User: What surface does this nanobody cover on serine acetyltransferase from Flavobacteriaceae?

Target: MLTILNIIKDDLNSLSRNSFKNKILNLFFNRSFALTLNYRLGNHFQKKRNFLNNLFILILKKKQLKNFGCDISYTAEIGKNISFPHPIGIVIGNNVKIKDNVKIWQNVTIGSKGKLQKEYPVINSNVKIFTSAQVIGNIYIGDNTIIGASSLVITDLPSNSIAYGVPAKFKINENS

Starting nanobody: EVQLVESGGGLVQAGGSLRLSCVASGIDAFKDAQAWYRQPPGNERDWVATIRDGSTTYADSVKGRFTVSRDNAKNTLYLQMNSLEPEDTATYYCWDRKYDIWGQGTLVTVSS

Predicted starting complex, target first:
Amino acid sequence: MLTILNIIKDDLNSLSRNSFKNKILNLFFNRSFALTLNYRLGNHFQKKRNFLNNLFILILKKKQLKNFGCDISYTAEIGKNISFPHPIGIVIGNNVKIKDNVKIWQNVTIGSKGKLQKEYPVINSNVKIFTSAQVIGNIYIGDNTIIGASSLVITDLPSNSIAYGVPAKFKINENS
Amino acid sequence: EVQLVESGGGLVQAGGSLRLSCVASGIDAFKDAQAWYRQPPGNERDWVATIRDGSTTYADSVKGRFTVSRDNAKNTLYLQMNSLEPEDTATYYCWDRKYDIWGQGTLVTVSS
Repeated sequence: MLTILNIIKDDLNSLSRNSFKNKILNLFFNRSFALTLNYRLGNHFQKKRNFLNNLFILILKKKQLKNFGCDISYTAEIGKNISFPHPIGIVIGNNVKIKDNVKIWQNVTIGSKGKLQKEYPVINSNVKIFTSAQVIGNIYIGDNTIIGASSLVITDLPSNSIAYGVPAKFKINENS
Repeated sequence: EVQLVESGGGLVQAGGSLRLSCVASGIDAFKDAQAWYRQPPGNERDWVATIRDGSTTYADSVKGRFTVSRDNAKNTLYLQMNSLEPEDTATYYCWDRKYDIWGQGTLVTVSS
């Protein structure tokens, strides 16, 4: 409980830039924070399976689907400071791992190919995933990578990549 | 301190074969996944092939012609390239997924 409260505080503080007024506004009116909070609570309750927690999970999932049109799995592991600039139509599959400071735009899908194998993406830190991109399979997305709008990413992307296209190709984002 | 060094590039005529090697130093053995990429002159770096736990996958443009393999005793990743075409001309890079590092690349030129 204390650990989840600290994560939620960090999520709120990252949006609020040390303004108490902005903290109050974000707590009640920021839809990125609202979706994040839904995920954080569902992830917390799914780690300890009992009748009451299962009921809370069902209620939280219904709200997520109804209020946002999103389907973010509570078995996904999402790091600090996740941001959803437009929290609409996002799908994050079971056991997807997302590290810190990731931004995910609307209509993004992150998931496996639907096989029983170990086929979930790993999204590293400071990644930006723009609108309607799809990240599918047992693939690695390296730190600081940018995935362009409507891209289909089905292969590993090393750190500092800029990826775009269907299927996506990439170049390394460096100052050379 | 983990380093990857590619070798085996050179000039070859169309229809020929070439075997690239990528030797890792600073590790006991390759783990997770390794891949070959290529960067044609003036173009983006493209994925070629990946090897993960003995399973291999290939870009459509090289299927049936290229074979990736790994010799863990020598910490060496290989790319056997057969039936080479001028469009295969590129600098070839190996990449290790665990450490997220690149080699310096080896140039392959396929002439008509």

Advisor: It covers target loops around N138–Y140 and T155–S159, plus a strand carrying K169 and F170. The binder's CDR2, CDR3 and framework all reach this patch. Numbering is sequential along each chain, with no antibody scheme. All structures and binding outcomes here are computer predictions, not measurements.

User: Does the R97Y variant enhance binding?

Advisor: Yes, predicted binding improves, and this becomes the working design. In CDR3, R97 hydrogen-bonds to target N138, rests against Y140 and forms a salt bridge with D156. Y97 keeps Y140, adds G142, L157 and P158, and hydrogen-bonds to the L157 backbone. The pose shifts, bringing binder A33 onto Y140 and binder W47 into a hydrogen bond with D156. A broad ring seems to suit this largely uncharged patch.

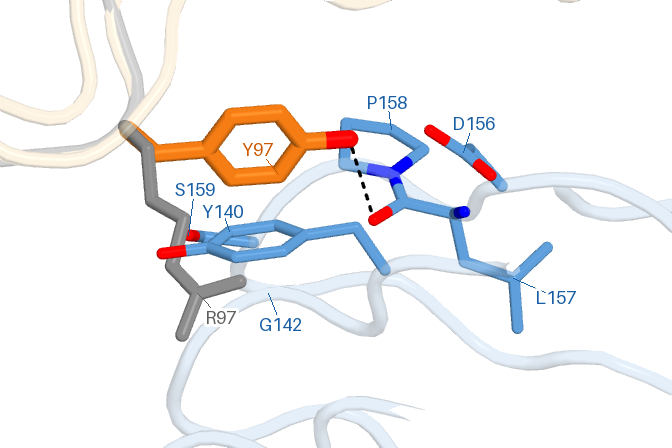
R97Y near target Y140, L157 and P158, with the old binder laid onto the new pose, the old side chain gray, the new one orange and target residues blue. Throughout, dashed lines are the polar contacts of just the one model drawn; a bond that most other predictions lack is treated as absent in the text.

User: Does R52E make it a weaker binder?

Advisor: Yes, far weaker by prediction. R52, in CDR2, hydrogen-bonds to target N138 and the Y120 backbone and lies against Y140. The glutamate variant has no reliable placement. Its shorter, acidic side chain cannot donate those bonds, which may contribute.

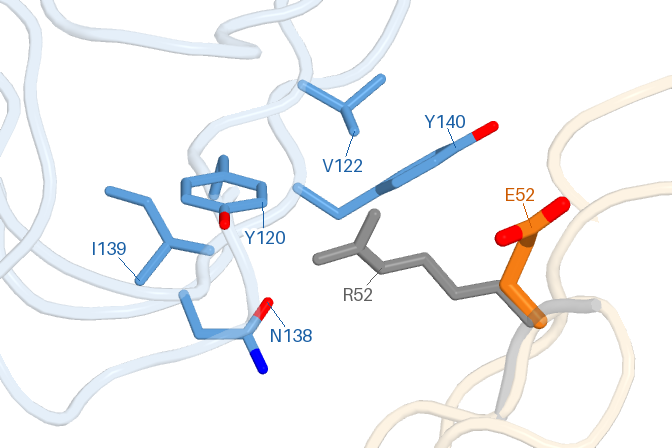
R52E laid onto the earlier pose, near target Y120, N138 and Y140.

User: Relative to the working design, is the variant with A33W and W95Q tighter or looser?

Advisor: Much looser, as modelled. A33 in CDR1 touches target Y140, and W95 in CDR3 covers P158 and S159. With both replaced, the binder finds no convincing pose. Crowding at 33 or loss of the ring at 95 could be responsible, but the two cannot be separated.

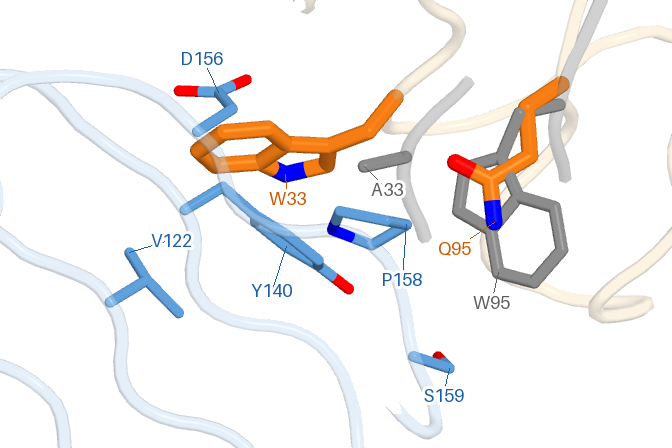
A33W and W95Q with target Y140, P158 and S159.

User: Is R52S expected to increase affinity?

Advisor: No, a large decrease is expected, with no dependable pose. Serine is probably too short to reach arginine's target partners, Y120, N138 and Y140. Since it is neutral, an unfavorable negative charge cannot be the whole explanation at this position.

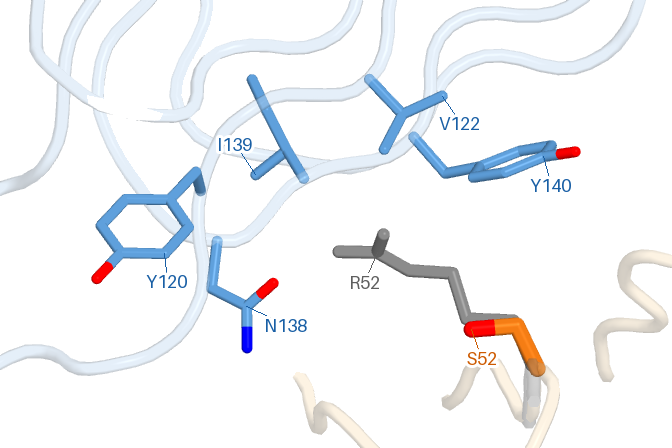
R52S laid onto the earlier pose, near target Y120, N138 and Y140.

User: How would you characterise the impact of T50K on the bound state?

Advisor: The predicted bound state is strongly destabilised. T50, in CDR2, hydrogen-bonds to target D156. Lysine might seem a natural partner for that acid, yet the variant cannot be placed with confidence. There may be room only for a short side chain.

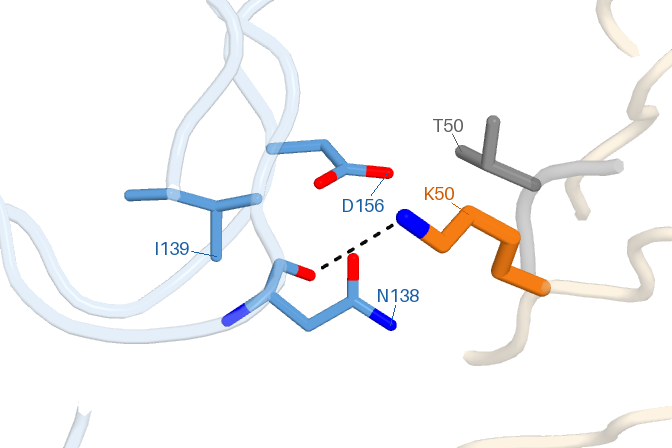
T50K with target N138, I139 and D156.

User: Does the T57Y variant enhance binding?

Advisor: Yes, computed binding is stronger, and the substitution joins R97Y in the working design. Both threonine and tyrosine at this CDR2 position lean on target N138, while binder R52 loses its bond to the Y120 backbone. These contacts do not explain the gain.

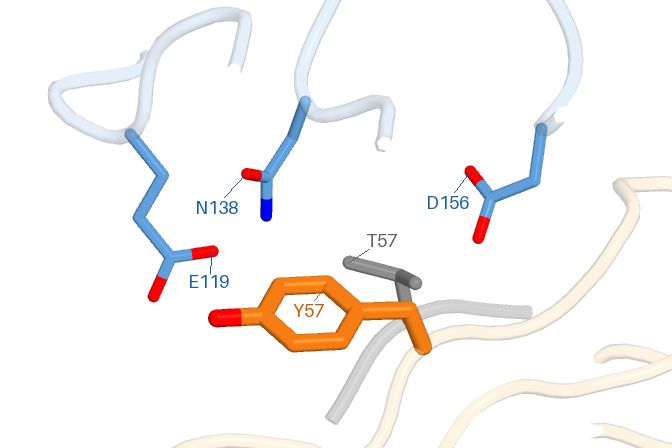
T57Y with target E119, N138 and D156.

User: Do A29G and W95Y together make it a weaker binder?

Advisor: No, the prediction is a stronger one, and both are carried forward. Position 29, in CDR1, has no lasting target contact either way. Y95 keeps tryptophan's contact with target P158 and adds hydrogen bonds to the side chain and backbone of S159. Binder D100 moves its hydrogen bond from S159 to N160. The visible changes centre on 95, but glycine could affect the shape of CDR1, so neither substitution gets sole credit.

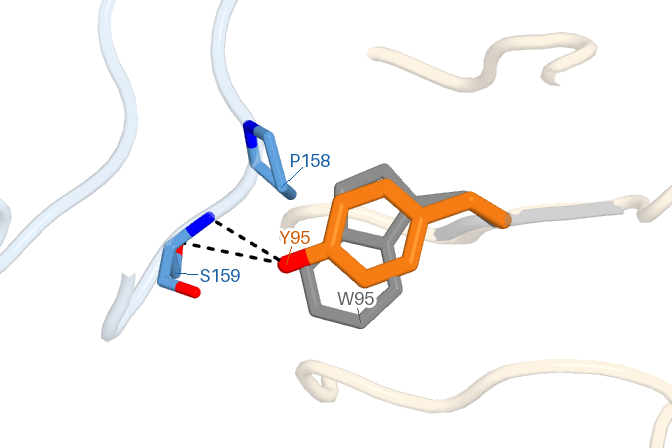
W95Y with target P158 and S159.

User: Is the variant with R52K and Y97R tighter or looser than that working design?

Advisor: Far looser in the prediction. R52 at this stage rests on target Y140, whereas K52 makes no consistent contact. R97 retains Y140 but gives up the tyrosine's hold on G142, L157 and P158. Binder A33 also leaves Y140, and hydrogen bonds from binder W47 and Y95 disappear. Either substitution could be costly.

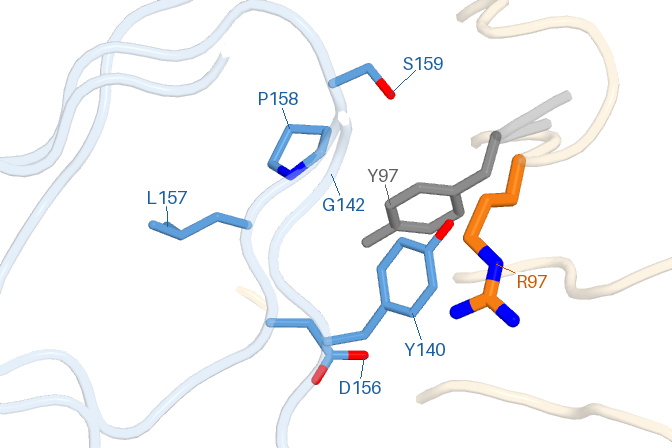
Y97R with target Y140, G142, L157 and P158.

User: Are Y97V and D100T together expected to increase affinity?

Advisor: No, a large drop is expected. Of the tyrosine's target partners, V97 reaches only Y140. In the same loop, T100 just grazes S159 and lacks aspartate's bond to N160. A new salt bridge between binder R52 and target D156 does not compensate. Valine looks too small for the site, though the pair does not isolate it.

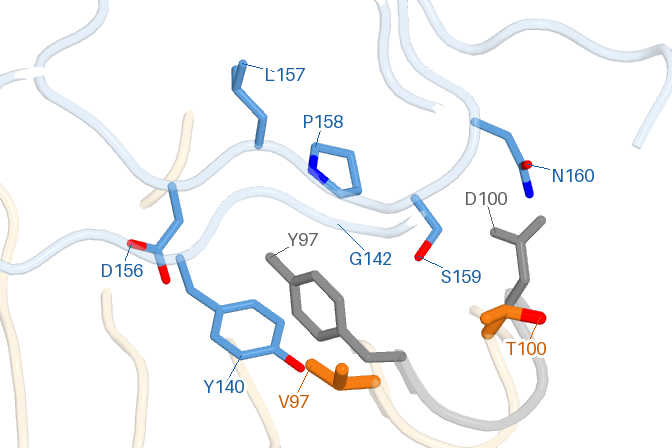
Y97V and D100T with target Y140, L157, P158, S159 and N160.

User: What does D100F do to the bound state?

Advisor: It destabilises the modelled complex. D100 sits against target S159 and hydrogen-bonds to N160. F100 touches S159 and D143 but cannot make that bond. A hydrophobic ring is probably a poor match for this polar edge.

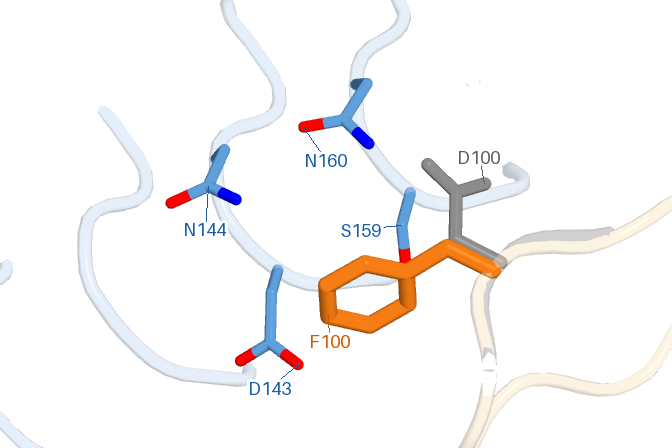
D100F with target D143, S159 and N160.

User: Does the Y95N variant enhance binding?

Advisor: No, it reduces predicted binding. N95 only brushes target P158 and loses the hydrogen bonds to S159. Binder Y97 also rearranges, trading G142 and L157 for hydrogen bonds to D156 and S159. The ring at 95 may both cover the proline and hold Y97 in place.

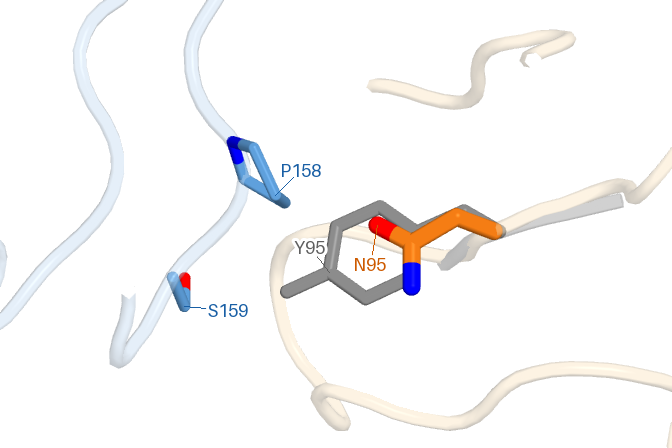
Y95N with target P158 and S159.

User: Does R52K alone make it a weaker binder?

Advisor: Yes, much weaker in the model, despite keeping the charge. K52 leaves target Y140, hydrogen-bonds to the N138 backbone and forms a salt bridge with D156. But the pose shifts, and binder W47 loses T155 and D156. Arginine's flat guanidinium group may support the original arrangement in a way that lysine cannot. An added salt bridge is no guarantee of a better interface.

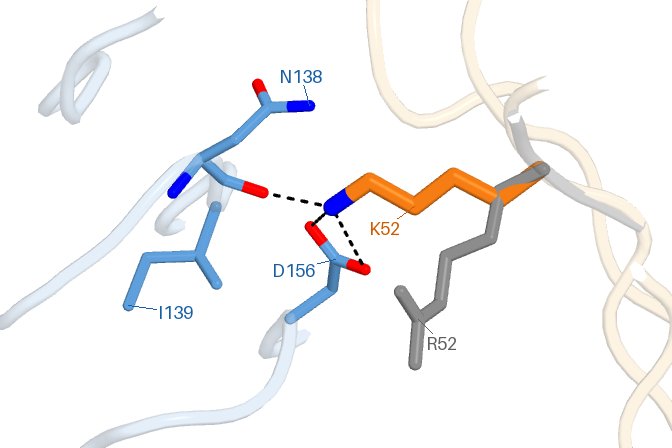
R52K near target N138, I139 and D156, with the old binder laid onto the new pose.

User: Is the Y95F variant tighter or looser than the working design?

Advisor: Neither; predicted affinity is about the same, and Y95 stays. F95 lies against target P158 and S159 without tyrosine's hydrogen bonds, while binder D100 switches its bond from N160 to S159. Set beside Y95N, this suggests the ring matters more than the hydroxyl.

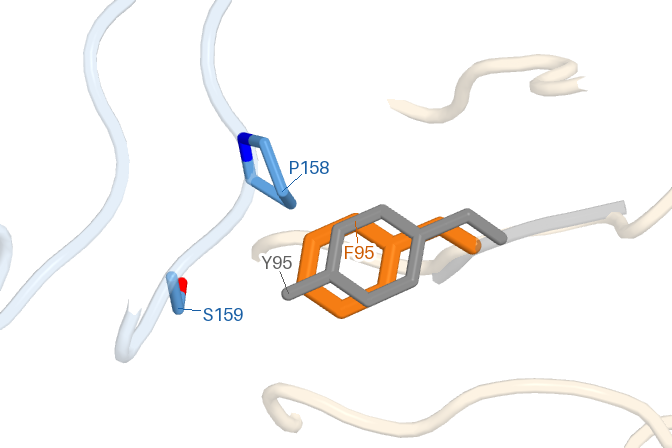
Y95F with target P158 and S159.

User: Is Y97L expected to increase affinity?

Advisor: No, a steep decrease is expected. L97 keeps target Y140 but loses G142, L157 and P158, including the backbone hydrogen bond. Binder A33 again leaves Y140, and binder Y95 loses a bond to S159. Hydrophobicity alone seems insufficient here; tyrosine's reach, flat shape and hydroxyl may all contribute.

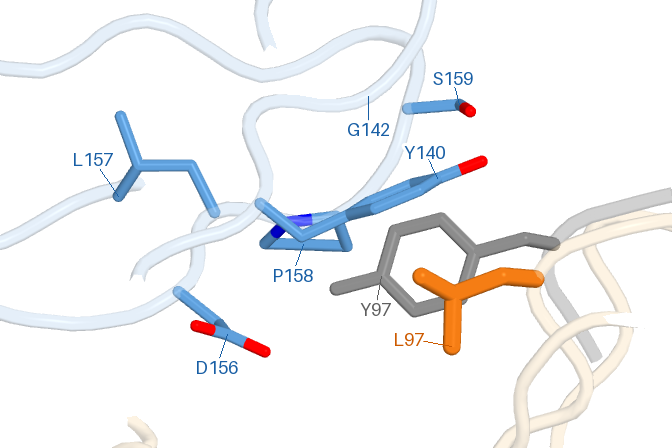
Y97L with target Y140, G142, L157 and P158.

User: How do R52W and Y95M together affect the bound state?

Advisor: They are predicted to destabilise it severely, leaving no trustworthy pose. The variant replaces both the arginine against target Y140 and the ring on P158 and S159. The result fits the sensitivity of position 52, but methionine's share is unknown.

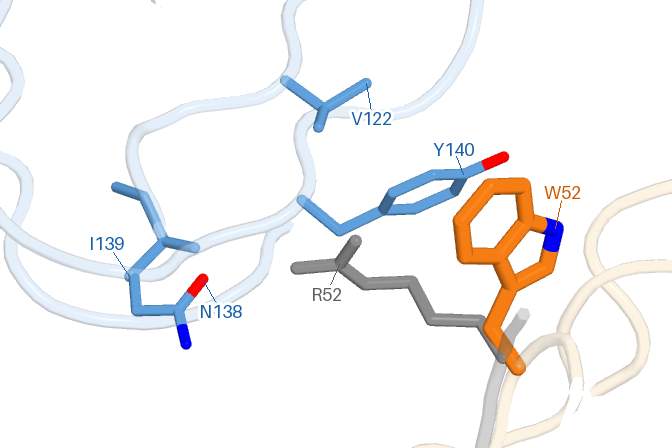
R52W laid onto the earlier pose, near target N138, I139 and Y140.

User: Does the D100S variant enhance binding?

Advisor: No, computed binding is essentially unaltered, and D100 stays. S100 makes only glancing contact with target S159 and N160, so aspartate's charge and its bond to N160 appear dispensable. The cost of D100F therefore more likely comes from bulk or hydrophobicity. Binder D60 also loses its salt bridge with target K113, with no evident penalty.

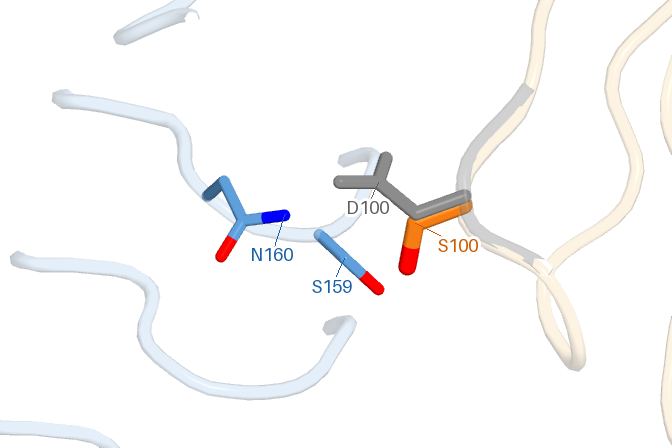
D100S with target S159 and N160.

User: Does Y57T make it a weaker binder?

Advisor: No, predicted binding is about unchanged, and the working design keeps Y57. Tyrosine here touches target E119 and N138, while threonine touches only N138. Because reversing T57Y makes so little difference, its earlier benefit is either uncertain or dependent on the sequence before A29G and W95Y.

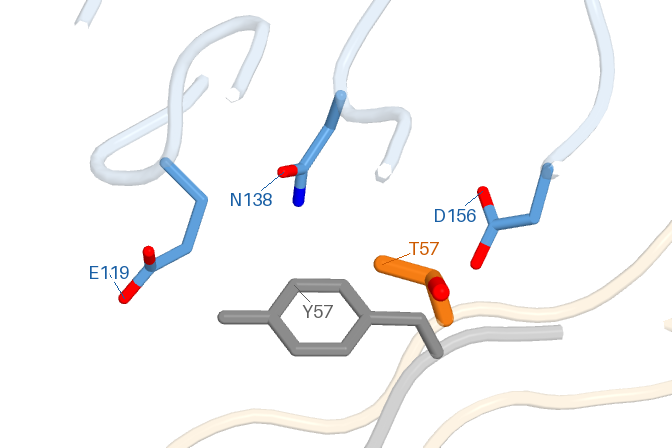
Y57T with target E119, N138 and D156.

User: Which design comes out best overall?

Advisor: The one carrying A29G, T57Y, W95Y and R97Y. It is predicted to bind far better than the starting nanobody, and its interface is modelled with confidence.

Final sequence: EVQLVESGGGLVQAGGSLRLSCVASGIDGFKDAQAWYRQPPGNERDWVATIRDGSTYYADSVKGRFTVSRDNAKNTLYLQMNSLEPEDTATYYCYDYKYDIWGQGTLVTVSS

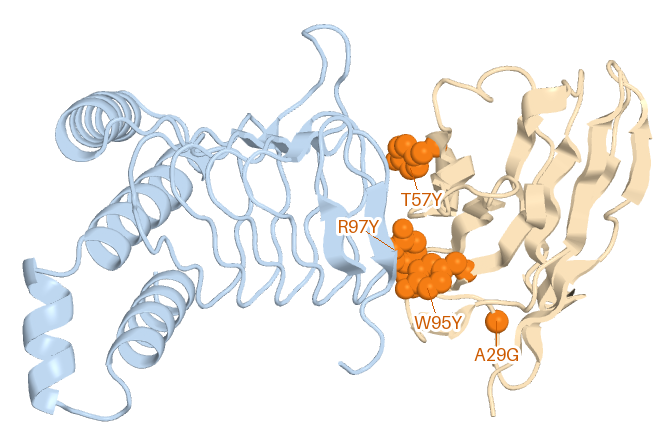
The final complex, with the target pale blue, the binder pale orange and side chains that differ from the start as orange spheres.

User: What does this target want from a binder?

Advisor: The predictions favor aromatic CDR3 side chains over target Y140 and L157–S159. At binder position 97 they favor tyrosine, which spans Y140, G142, L157 and P158 and bonds to the L157 backbone. At 95 they favor a ring over P158, with tyrosine and phenylalanine about equal.

In CDR2 they favor keeping R52 against target Y140 and the short T50 bonded to D156. The framework adds binder W47 on T155 and D156, and binder Y37 and W102 around P158, though no substitution tests these. Position 100 tolerates the small, polar aspartate or serine, and 57 accepts tyrosine or threonine.

The predictions argue against replacing R52, even with lysine, and against lysine at 50, asparagine at 95, leucine or arginine at 97 and phenylalanine at 100. Overall, they favor preserving the close fit around target Y140 and P158 over adding charge pairs with D156.